Client: A phenylalanine sits on one of the helices at this site, with isoleucines and charged residues nearby. It belongs to my target, the IIA component of the cellobiose-specific PTS system from Malacoplasma iowae, or possibly one domain of it.

The target sequence is: MSFTYEKLAEVAFQIITFTGEAKSFAMLAIYAAKDKKFEEAKENIKKANENINKASEQHFDLIQKEASGETINVPLILMHAEDQLLSTQTLILMAEEMIDLHKKLAEK

My starting nanobody is: EVQLVESGGGLVQAGGSLRLSCAASGSIFSSVLEGWYRQAPGKQRVVVASIESDESKWYSNSVKGRFTISRDNAKNTVYLQMNSLKPEDTAVYYCWLENGIGLVYWGQGTQVTVSS

Co-folded model of the target and the binder:
Amino acid sequence: MSFTYEKLAEVAFQIITFTGEAKSFAMLAIYAAKDKKFEEAKENIKKANENINKASEQHFDLIQKEASGETINVPLILMHAEDQLLSTQTLILMAEEMIDLHKKLAEK
Amino acid sequence: EVQLVESGGGLVQAGGSLRLSCAASGSIFSSVLEGWYRQAPGKQRVVVASIESDESKWYSNSVKGRFTISRDNAKNTVYLQMNSLKPEDTAVYYCWLENGIGLVYWGQGTQVTVSS
């Protein structure tokens, strides 16, 4: 059995929109840290992680199906979705480092 | 920054039609994907239809054959023509845009109510 383009595109759209939300929260976290609003920055990182977790669930569903023997012909839209998943995970890591940096700058 | 404004929602009887519009403004470009989600009361937001920059279109199974997505690039506007509407199509409809580097923008939503 193999997935249809319609099903794979649906998964891709879910990943893209969840990662887009996560990316926005990560940037808001950095901005909050620049304004010394560190509690707000932490809350935004939490929301970013919640969204990336939802995107990862969609990704794992495909991996389990492939591991059970189904053929997946990856459309370009799903490739874009996977690029955004990895890119956003990296952005969240960097946002956490930026928060730590701004905490150090705010201390004497 | 991109702003999206939906219009065209309203109350309609089952079997009727509505045309939703989503006008984009602001710092435009590199949009790769545009489309529509909907959220029924008490449910999660779900994807309804999308359109790529090359005019490739996708529809969820629940609306395929009844809804048509289209784009007018001169007006930076995406449309959702909704025909043969059913009460289960009742939801807040959100347009969305992804700008090619992963930033996603949402409209404020427009209510569509289909009465039996």

Consultant: That is the target's Phe13, numbering each chain sequentially rather than by an antibody scheme. Every structure and binding change here is a computational prediction, not an observation. Substitutions are always in the binder, and the residues they touch are the target's. Each candidate is compared with the template, the best design so far.

Client: Rate Glu52Trp, Trp58Tyr and Gly102Met together: helps, hurts or neutral? In CDR2, Glu52 grazes the target's Tyr5 and Ile77, while Trp58 lies against Glu6, Ala9, Glu10 and Phe13 and hydrogen-bonds to Glu6's backbone. In CDR3, Gly102's backbone bonds to Gln84.

Consultant: Hurts, and badly, in the prediction. No reliable binding arrangement emerges. Two positions gain considerable bulk, so crowding is plausible, but no single substitution can be blamed.

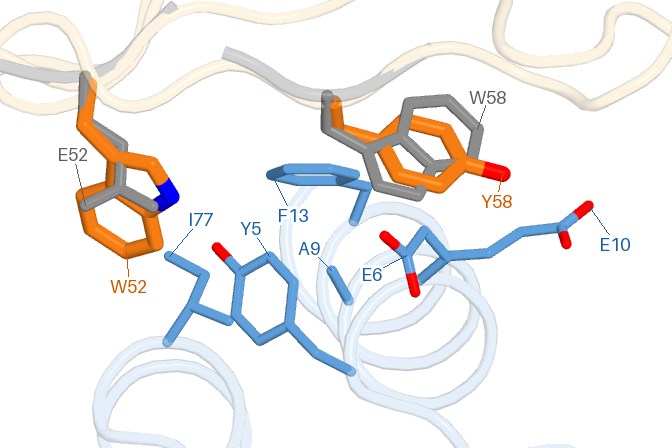
Trp58Tyr and Glu52Trp are overlaid on the earlier pose near Tyr5, Glu6, Phe13 and Ile77, with old side chains gray, new ones orange and target residues blue. Only one of the repeated predictions is pictured each time, with dashes for its possible hydrogen bonds; the discussion ignores those that don't recur across predictions.

Client: Leu103, in CDR3, rests against the target's Lys23. Would Leu103Phe bind any differently from the template?

Consultant: Yes, more strongly, as modelled. Phe103 keeps Lys23 and also reaches Ser24 and Met27. The broader ring probably covers more of the lysine's hydrocarbon stem and the methionine's nonpolar side chain. This becomes the template.

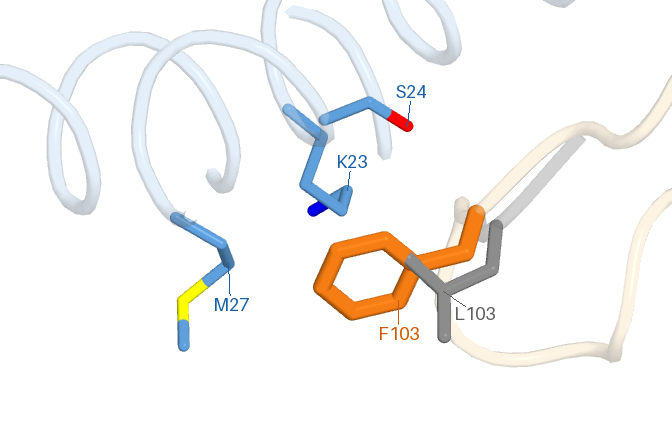
Leu103Phe is shown with the target's Lys23, Ser24 and Met27.

Client: Gly100, also in CDR3, only brushes His80. Were the binder to carry Gly100Leu, how would it fare?

Consultant: Likely on par with the template, which stays. The leucine finds no lasting partner, so its nonpolar surface apparently goes unused.

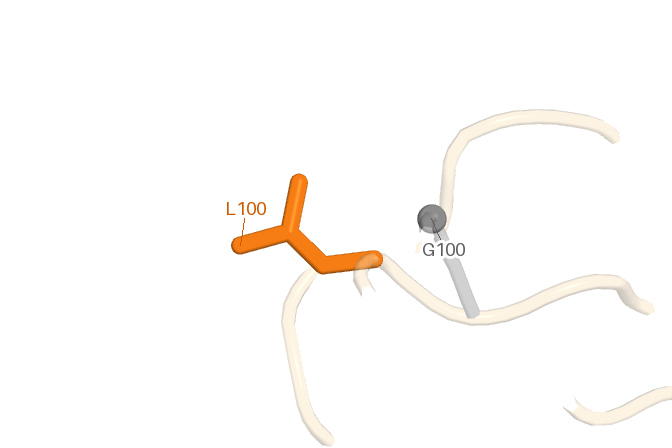
Gly100Leu is shown with no target residue close enough to draw.

Client: Val104 in CDR3 sits against the target's Ile16 and Gly20. Should I expect Val104Asn to boost binding?

Consultant: No, expect no change, so the template stands. Asn104 merely skims Ile16, Thr17 and Gly20. The binder's Asn61 gains contact with Glu6, but its Tyr37 and Trp96 stop pressing on Thr17, and Tyr37 loses a hydrogen bond to Phe13's backbone. Gains and losses may roughly cancel.

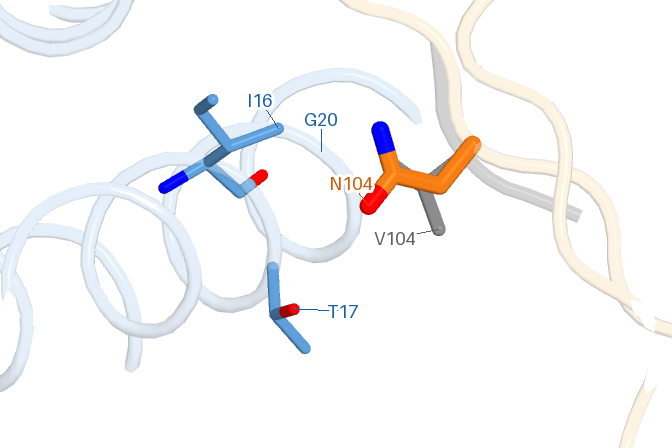
Val104Asn is shown beside the target's Ile16, Thr17 and Gly20.

Client: Suppose Val32Asn, Glu34Ile, Trp58Phe and Val104Asn were all present. The CDR1 residues Val32 and Glu34 have no regular partners, Trp58 now covers Ala9, Glu10 and Phe13, and Val104 meets Ile16 and Gly20. Would this be a poorer binder?

Consultant: No, a better one by prediction, and it becomes the template. Phe58 covers Glu6, Ala9 and Phe13, Asn104 touches only lightly, and Asn32 and Ile34 stay clear. The binder's Tyr37 gains packing with Phe13 and its Asn61 with Glu6, though some packing with Ile77 and Thr17 goes. Val104Asn was neutral alone, which points toward the others or the combination. A smaller ring may settle better beside Phe13, but that is not isolated.

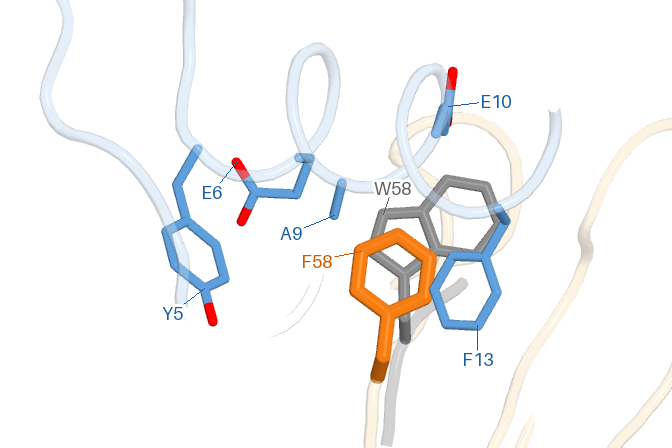
Trp58Phe is shown with the target's Tyr5, Glu6, Ala9, Glu10 and Phe13.

Client: Would binding be better or worse after Ser50Asn, Gly100Asp, Ile101Glu and Phe103Leu? Ser50 in CDR2 touches the target's Phe13, Gly100 grazes His80 and Gln84, Ile101 grazes Lys23 and Gln84, and Phe103 lies against Lys23 and Met27.

Consultant: Worse, the model suggests, so the template stays. Asn50 still meets Phe13, Asp100 has no partner, and Glu101 makes a backbone hydrogen bond to Lys23. Leu103 gives up Met27, and the binder's Tyr37 loses its hydrogen bonds to Phe13 and Thr17, despite some new packing nearby. Undoing the earlier gain at 103 probably contributes.

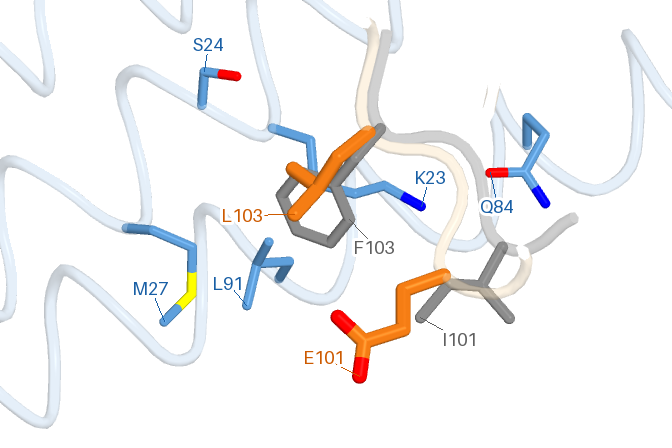
Phe103Leu and Ile101Glu are shown near the target's Lys23, Ser24, Met27 and Gln84.

Client: Rate Leu33Phe, Glu98Asn and Ile101Leu. Leu33 in CDR1 now only skims Ile77 and His80, Glu98 in CDR3 touches and hydrogen-bonds to His80, and Ile101 brushes Lys23 and Gln84.

Consultant: The set is predicted to help, and becomes the template. Phe33 nestles among the target's Phe13, Ile16, Ile77 and His80. Asn98 gives up His80 and just grazes Ile16, while Leu101's backbone bonds to Lys23. The binder's Asn104 also gains a bond to Thr17's backbone. An aromatic ring filling that largely nonpolar patch is an attractive explanation, though the credit belongs to the set.

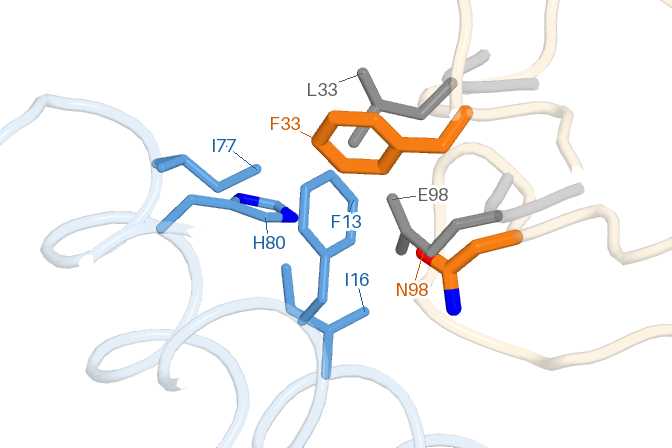
Leu33Phe and Glu98Asn are shown with the target's Phe13, Ile16, Ile77 and His80.

Client: Would Ser50Asp, Leu101Ile and Asn104Glu change binding? Ser50 touches Phe13, and Leu101 has its backbone bond to Lys23. Asn104 sits over Gly20, hydrogen-bonding to Glu21 and to Thr17's backbone.

Consultant: Yes, the computed binding is much weaker, and the template stays. Glu104 touches Thr17 and Gly20 but loses those hydrogen bonds and puts a negative charge near the target's Glu21. Asp50 sets another against Phe13's ring, and Ile101 loses the Lys23 bond. Repulsion and the cost of burying a charge could both matter.

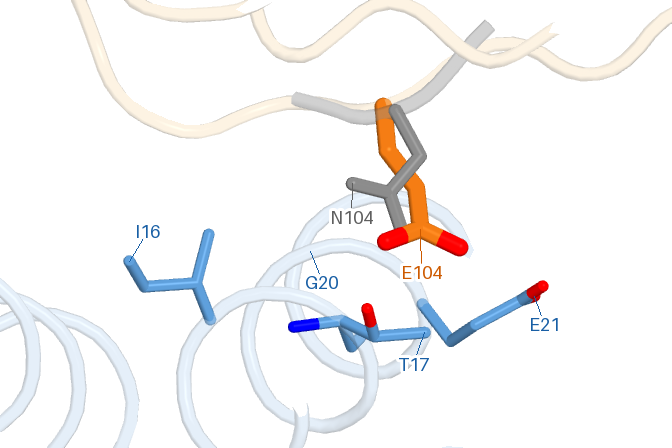
Asn104Glu is shown with the target's Ile16, Thr17, Gly20 and Glu21.

Client: Gly100 now has no consistent target contact. How would a binder carrying Gly100Arg fare?

Consultant: Likely level with the template, which remains. Arginine finds no partner either, suggesting that side chains here point away from the interface.

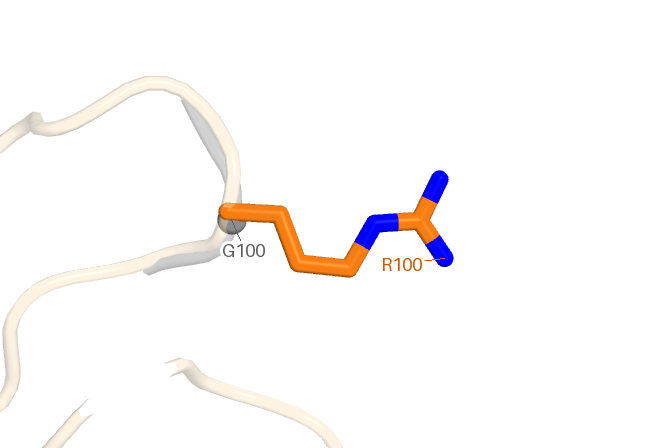
Gly100Arg is shown without any target residue in drawing range.

Client: Glu55 in CDR2 makes no lasting contact. Should I expect a boost from Glu55Gly?

Consultant: No, expect the same binding and keep the template. Gly55 also stays clear, so the lost charge presumably did little for the interface.

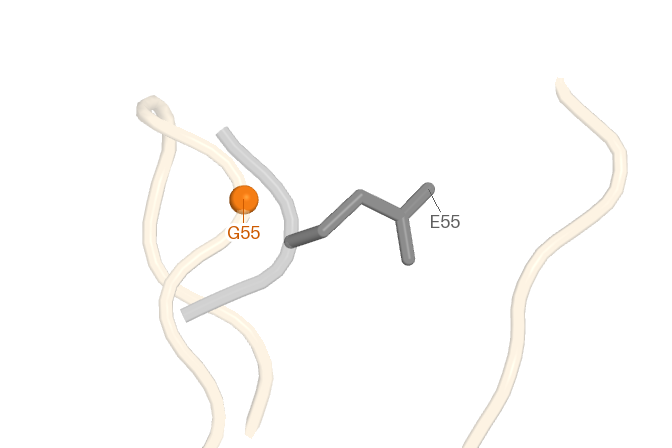
Glu55Gly is shown with no target residue near enough to appear.

Client: Suppose Glu52Ser were present, where the glutamate now has no regular partner. Would binding be poorer?

Consultant: No, it is predicted to be about as good, and the template holds. Serine makes no contact either, so the glutamate seems dispensable.

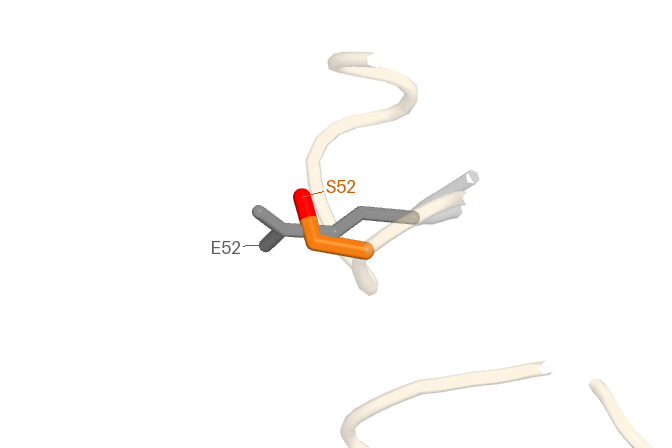
Glu52Ser is shown, with the target too distant to draw.

Client: Phe29 in CDR1 does not engage the target. Better or worse after Phe29Ser?

Consultant: Neither, it should be similar, so the template is unchanged. Ser29 is just as uninvolved. A ring that meets nothing on the target probably has little binding to lose.

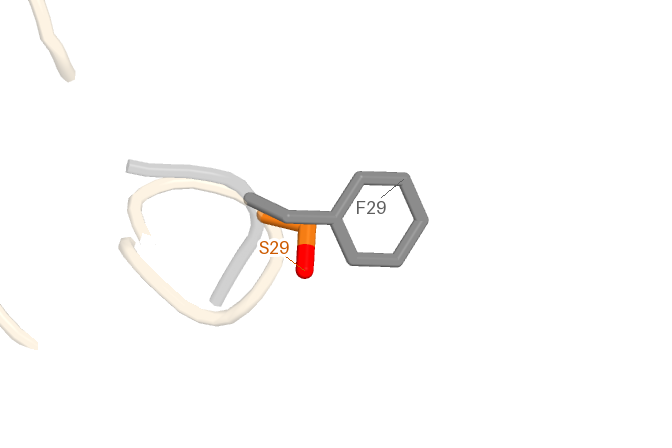
Phe29Ser is shown with no target residue close by.

Client: Rate Ser31Val, at a CDR1 serine with no settled contact.

Consultant: Neutral in the model, leaving the template in place. The valine apparently has no target surface within reach.

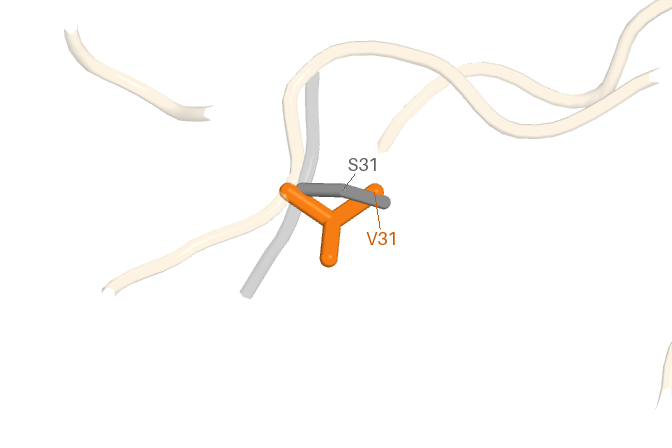
Ser31Val is shown without target residues, none being near enough.

Client: Would Asn32Asp, Phe33Tyr and Asn104Arg alter binding? Asn32 grazes His80, Phe33 sits among Phe13, Ile16, Ile77 and His80, and Asn104 touches Gly20 and bonds to Thr17 and Glu21.

Consultant: Yes, predicted binding is far weaker, with no trustworthy pose, so the template stays. Arginine might seem a good match for the target's Glu21, but it may be too long for a spot over Gly20. Tyrosine's hydroxyl could also sit poorly in the nonpolar patch. Both are conjectures.

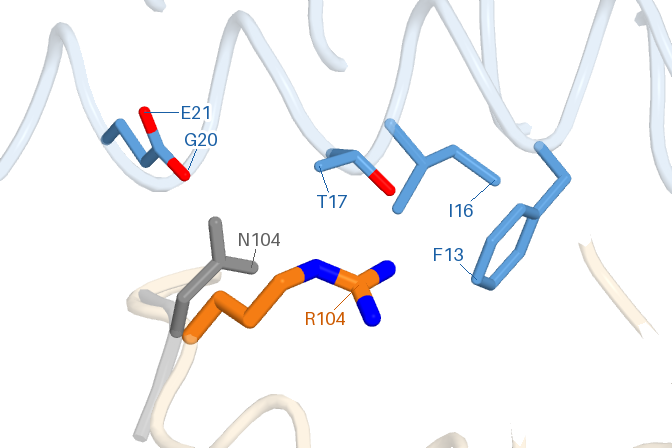
Asn104Arg is shown near the target's Phe13, Ile16, Thr17, Gly20 and Glu21.

Client: How would Phe33His, Phe58Leu, Leu101Thr and Gly102Tyr fare together? Phe33 occupies that same patch, Phe58 covers Glu6, Ala9, Glu10 and Phe13, Leu101 bonds to Lys23, and Gly102 skims Gly20, Lys23 and Gln84.

Consultant: Likely far worse than the template, which is retained. The model cannot place this binder convincingly. Both phenylalanines beside the target's Phe13 are replaced, and Gly102 again takes on bulk. Either lost packing or crowding could be responsible.

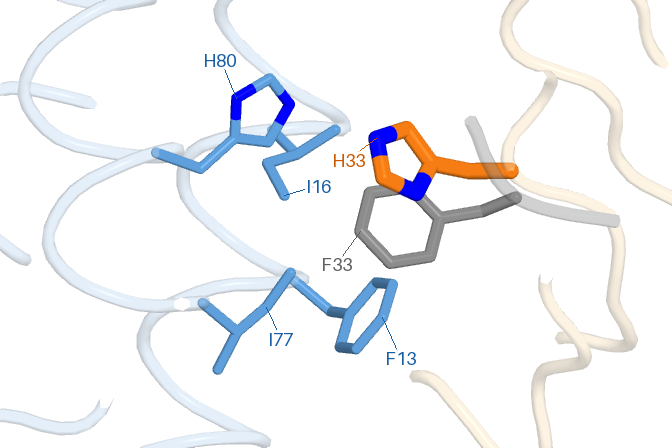
Phe33His is shown with the target's Phe13, Ile16, Ile77 and His80.

Client: Should I expect a boost from Asn32Ile, Phe33Leu, Asn98Asp and Phe103Ile? Asn32 brushes His80 and Asn98 brushes Ile16. Phe33 meets Phe13 and its neighbors, while Phe103 covers Lys23, Ser24 and Met27.

Consultant: No, expect a steep decline, and keep the template. No dependable complex is predicted. Leu33 is workable in earlier designs, so I suspect the combination: both rings are removed while a charge is added near Ile16.

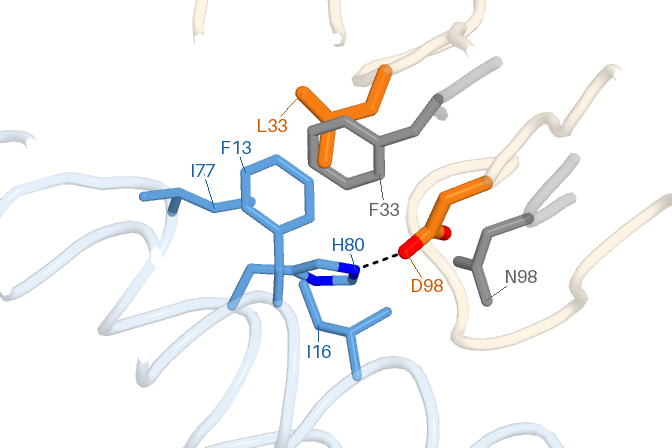
Phe33Leu and Asn98Asp are shown near the target's Phe13, Ile16, Ile77 and His80.

Client: Suppose Ser53Gly were present, at a CDR2 position without a lasting contact. A poorer binder?

Consultant: No, about as good in the prediction, and the template stands. Glycine stays off the target too, and any added flexibility seems harmless.

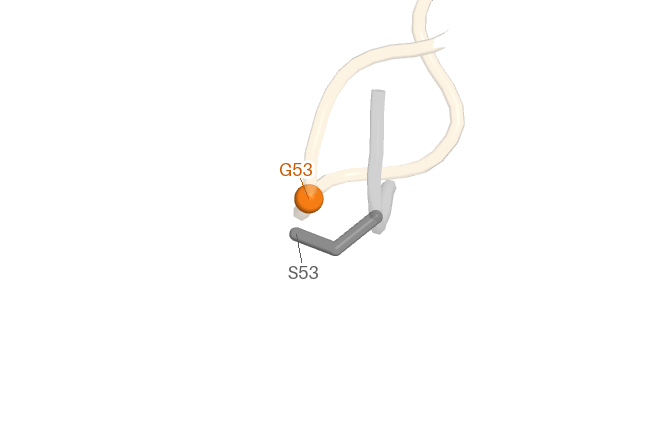
Ser53Gly is shown with no target residue within range.

Client: Better or worse after Glu55Gly, Asn98Gln and Asn99Asp? Asn98 lightly touches the target's Ile16, and the other two have no regular partners.

Consultant: Worse, according to the model, so the template remains. Gln98 gains a hydrogen bond to Ile16's backbone, while Gly55 and Asp99 make no contact. Glu55Gly was neutral alone, which casts suspicion on the CDR3 pair, but the contacts do not explain the decline.

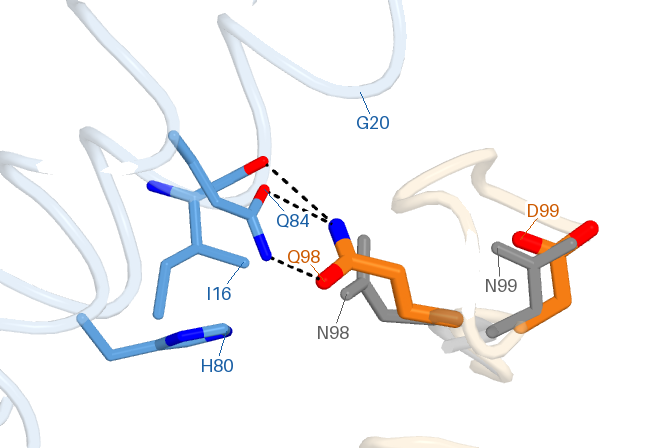
Asn98Gln and Asn99Asp are shown near the target's Ile16, Gly20, His80 and Gln84.

Client: Rate Leu101Tyr, given Leu101's backbone bond to the target's Lys23.

Consultant: Neutral, as computed, so it is not adopted. Tyr101 keeps that bond, though the binder's Phe58 loses touch with Glu6. A contact made through the backbone can probably accommodate quite different side chains.

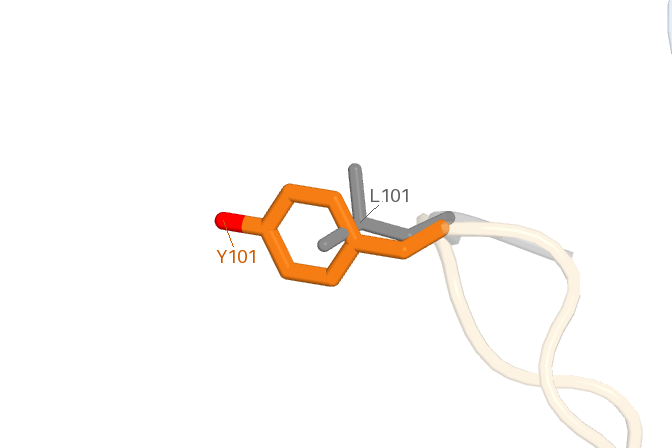
Leu101Tyr is shown with no target residue close enough to draw.

Client: Which design comes out best overall?

Consultant: The one carrying Val32Asn, Leu33Phe, Glu34Ile, Trp58Phe, Glu98Asn, Ile101Leu, Leu103Phe and Val104Asn. It is predicted to bind far better than the start, with moderate confidence in its interface.

Its sequence is: EVQLVESGGGLVQAGGSLRLSCAASGSIFSSNFIGWYRQAPGKQRVVVASIESDESKFYSNSVKGRFTISRDNAKNTVYLQMNSLKPEDTAVYYCWLNNGLGFNYWGQGTQVTVSS

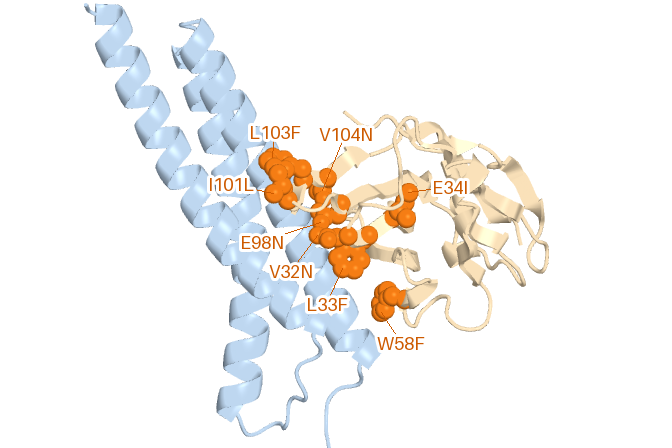
The whole final complex shows the target in pale blue, the binder in pale orange and the side chains that differ from the start as orange spheres.

Client: So what does this target want from a binder?

Consultant: The predictions favor surrounding the target's Phe13 with mostly nonpolar side chains: the binder's Phe33, Phe58 and Trp96, supported by Val47 and the small Ser50. Phe33 also reaches Ile16, Ile77 and His80. They favor a ring at binder position 103, across Lys23, Ser24 and Met27, the only gain traced to a single substitution.

The binder's framework matters to the modelled interface too. Tyr37 hydrogen-bonds to Phe13's backbone and Thr17, Trp106 bonds to Glu21, and Lys64 forms a salt bridge with Glu6. At binder position 104, a compact, uncharged residue suits the space over Gly20, with asparagine able to bond to Thr17 and Glu21.

The predictions lean against charges at binder positions 50 and 104, bulk at 102 and replacing Phe33, although those warnings come from combined substitutions. Single changes at 29, 31, 52, 53, 55, 100 and 101 make little predicted difference. The favored place for new nonpolar surface is where the target has a surface to meet it.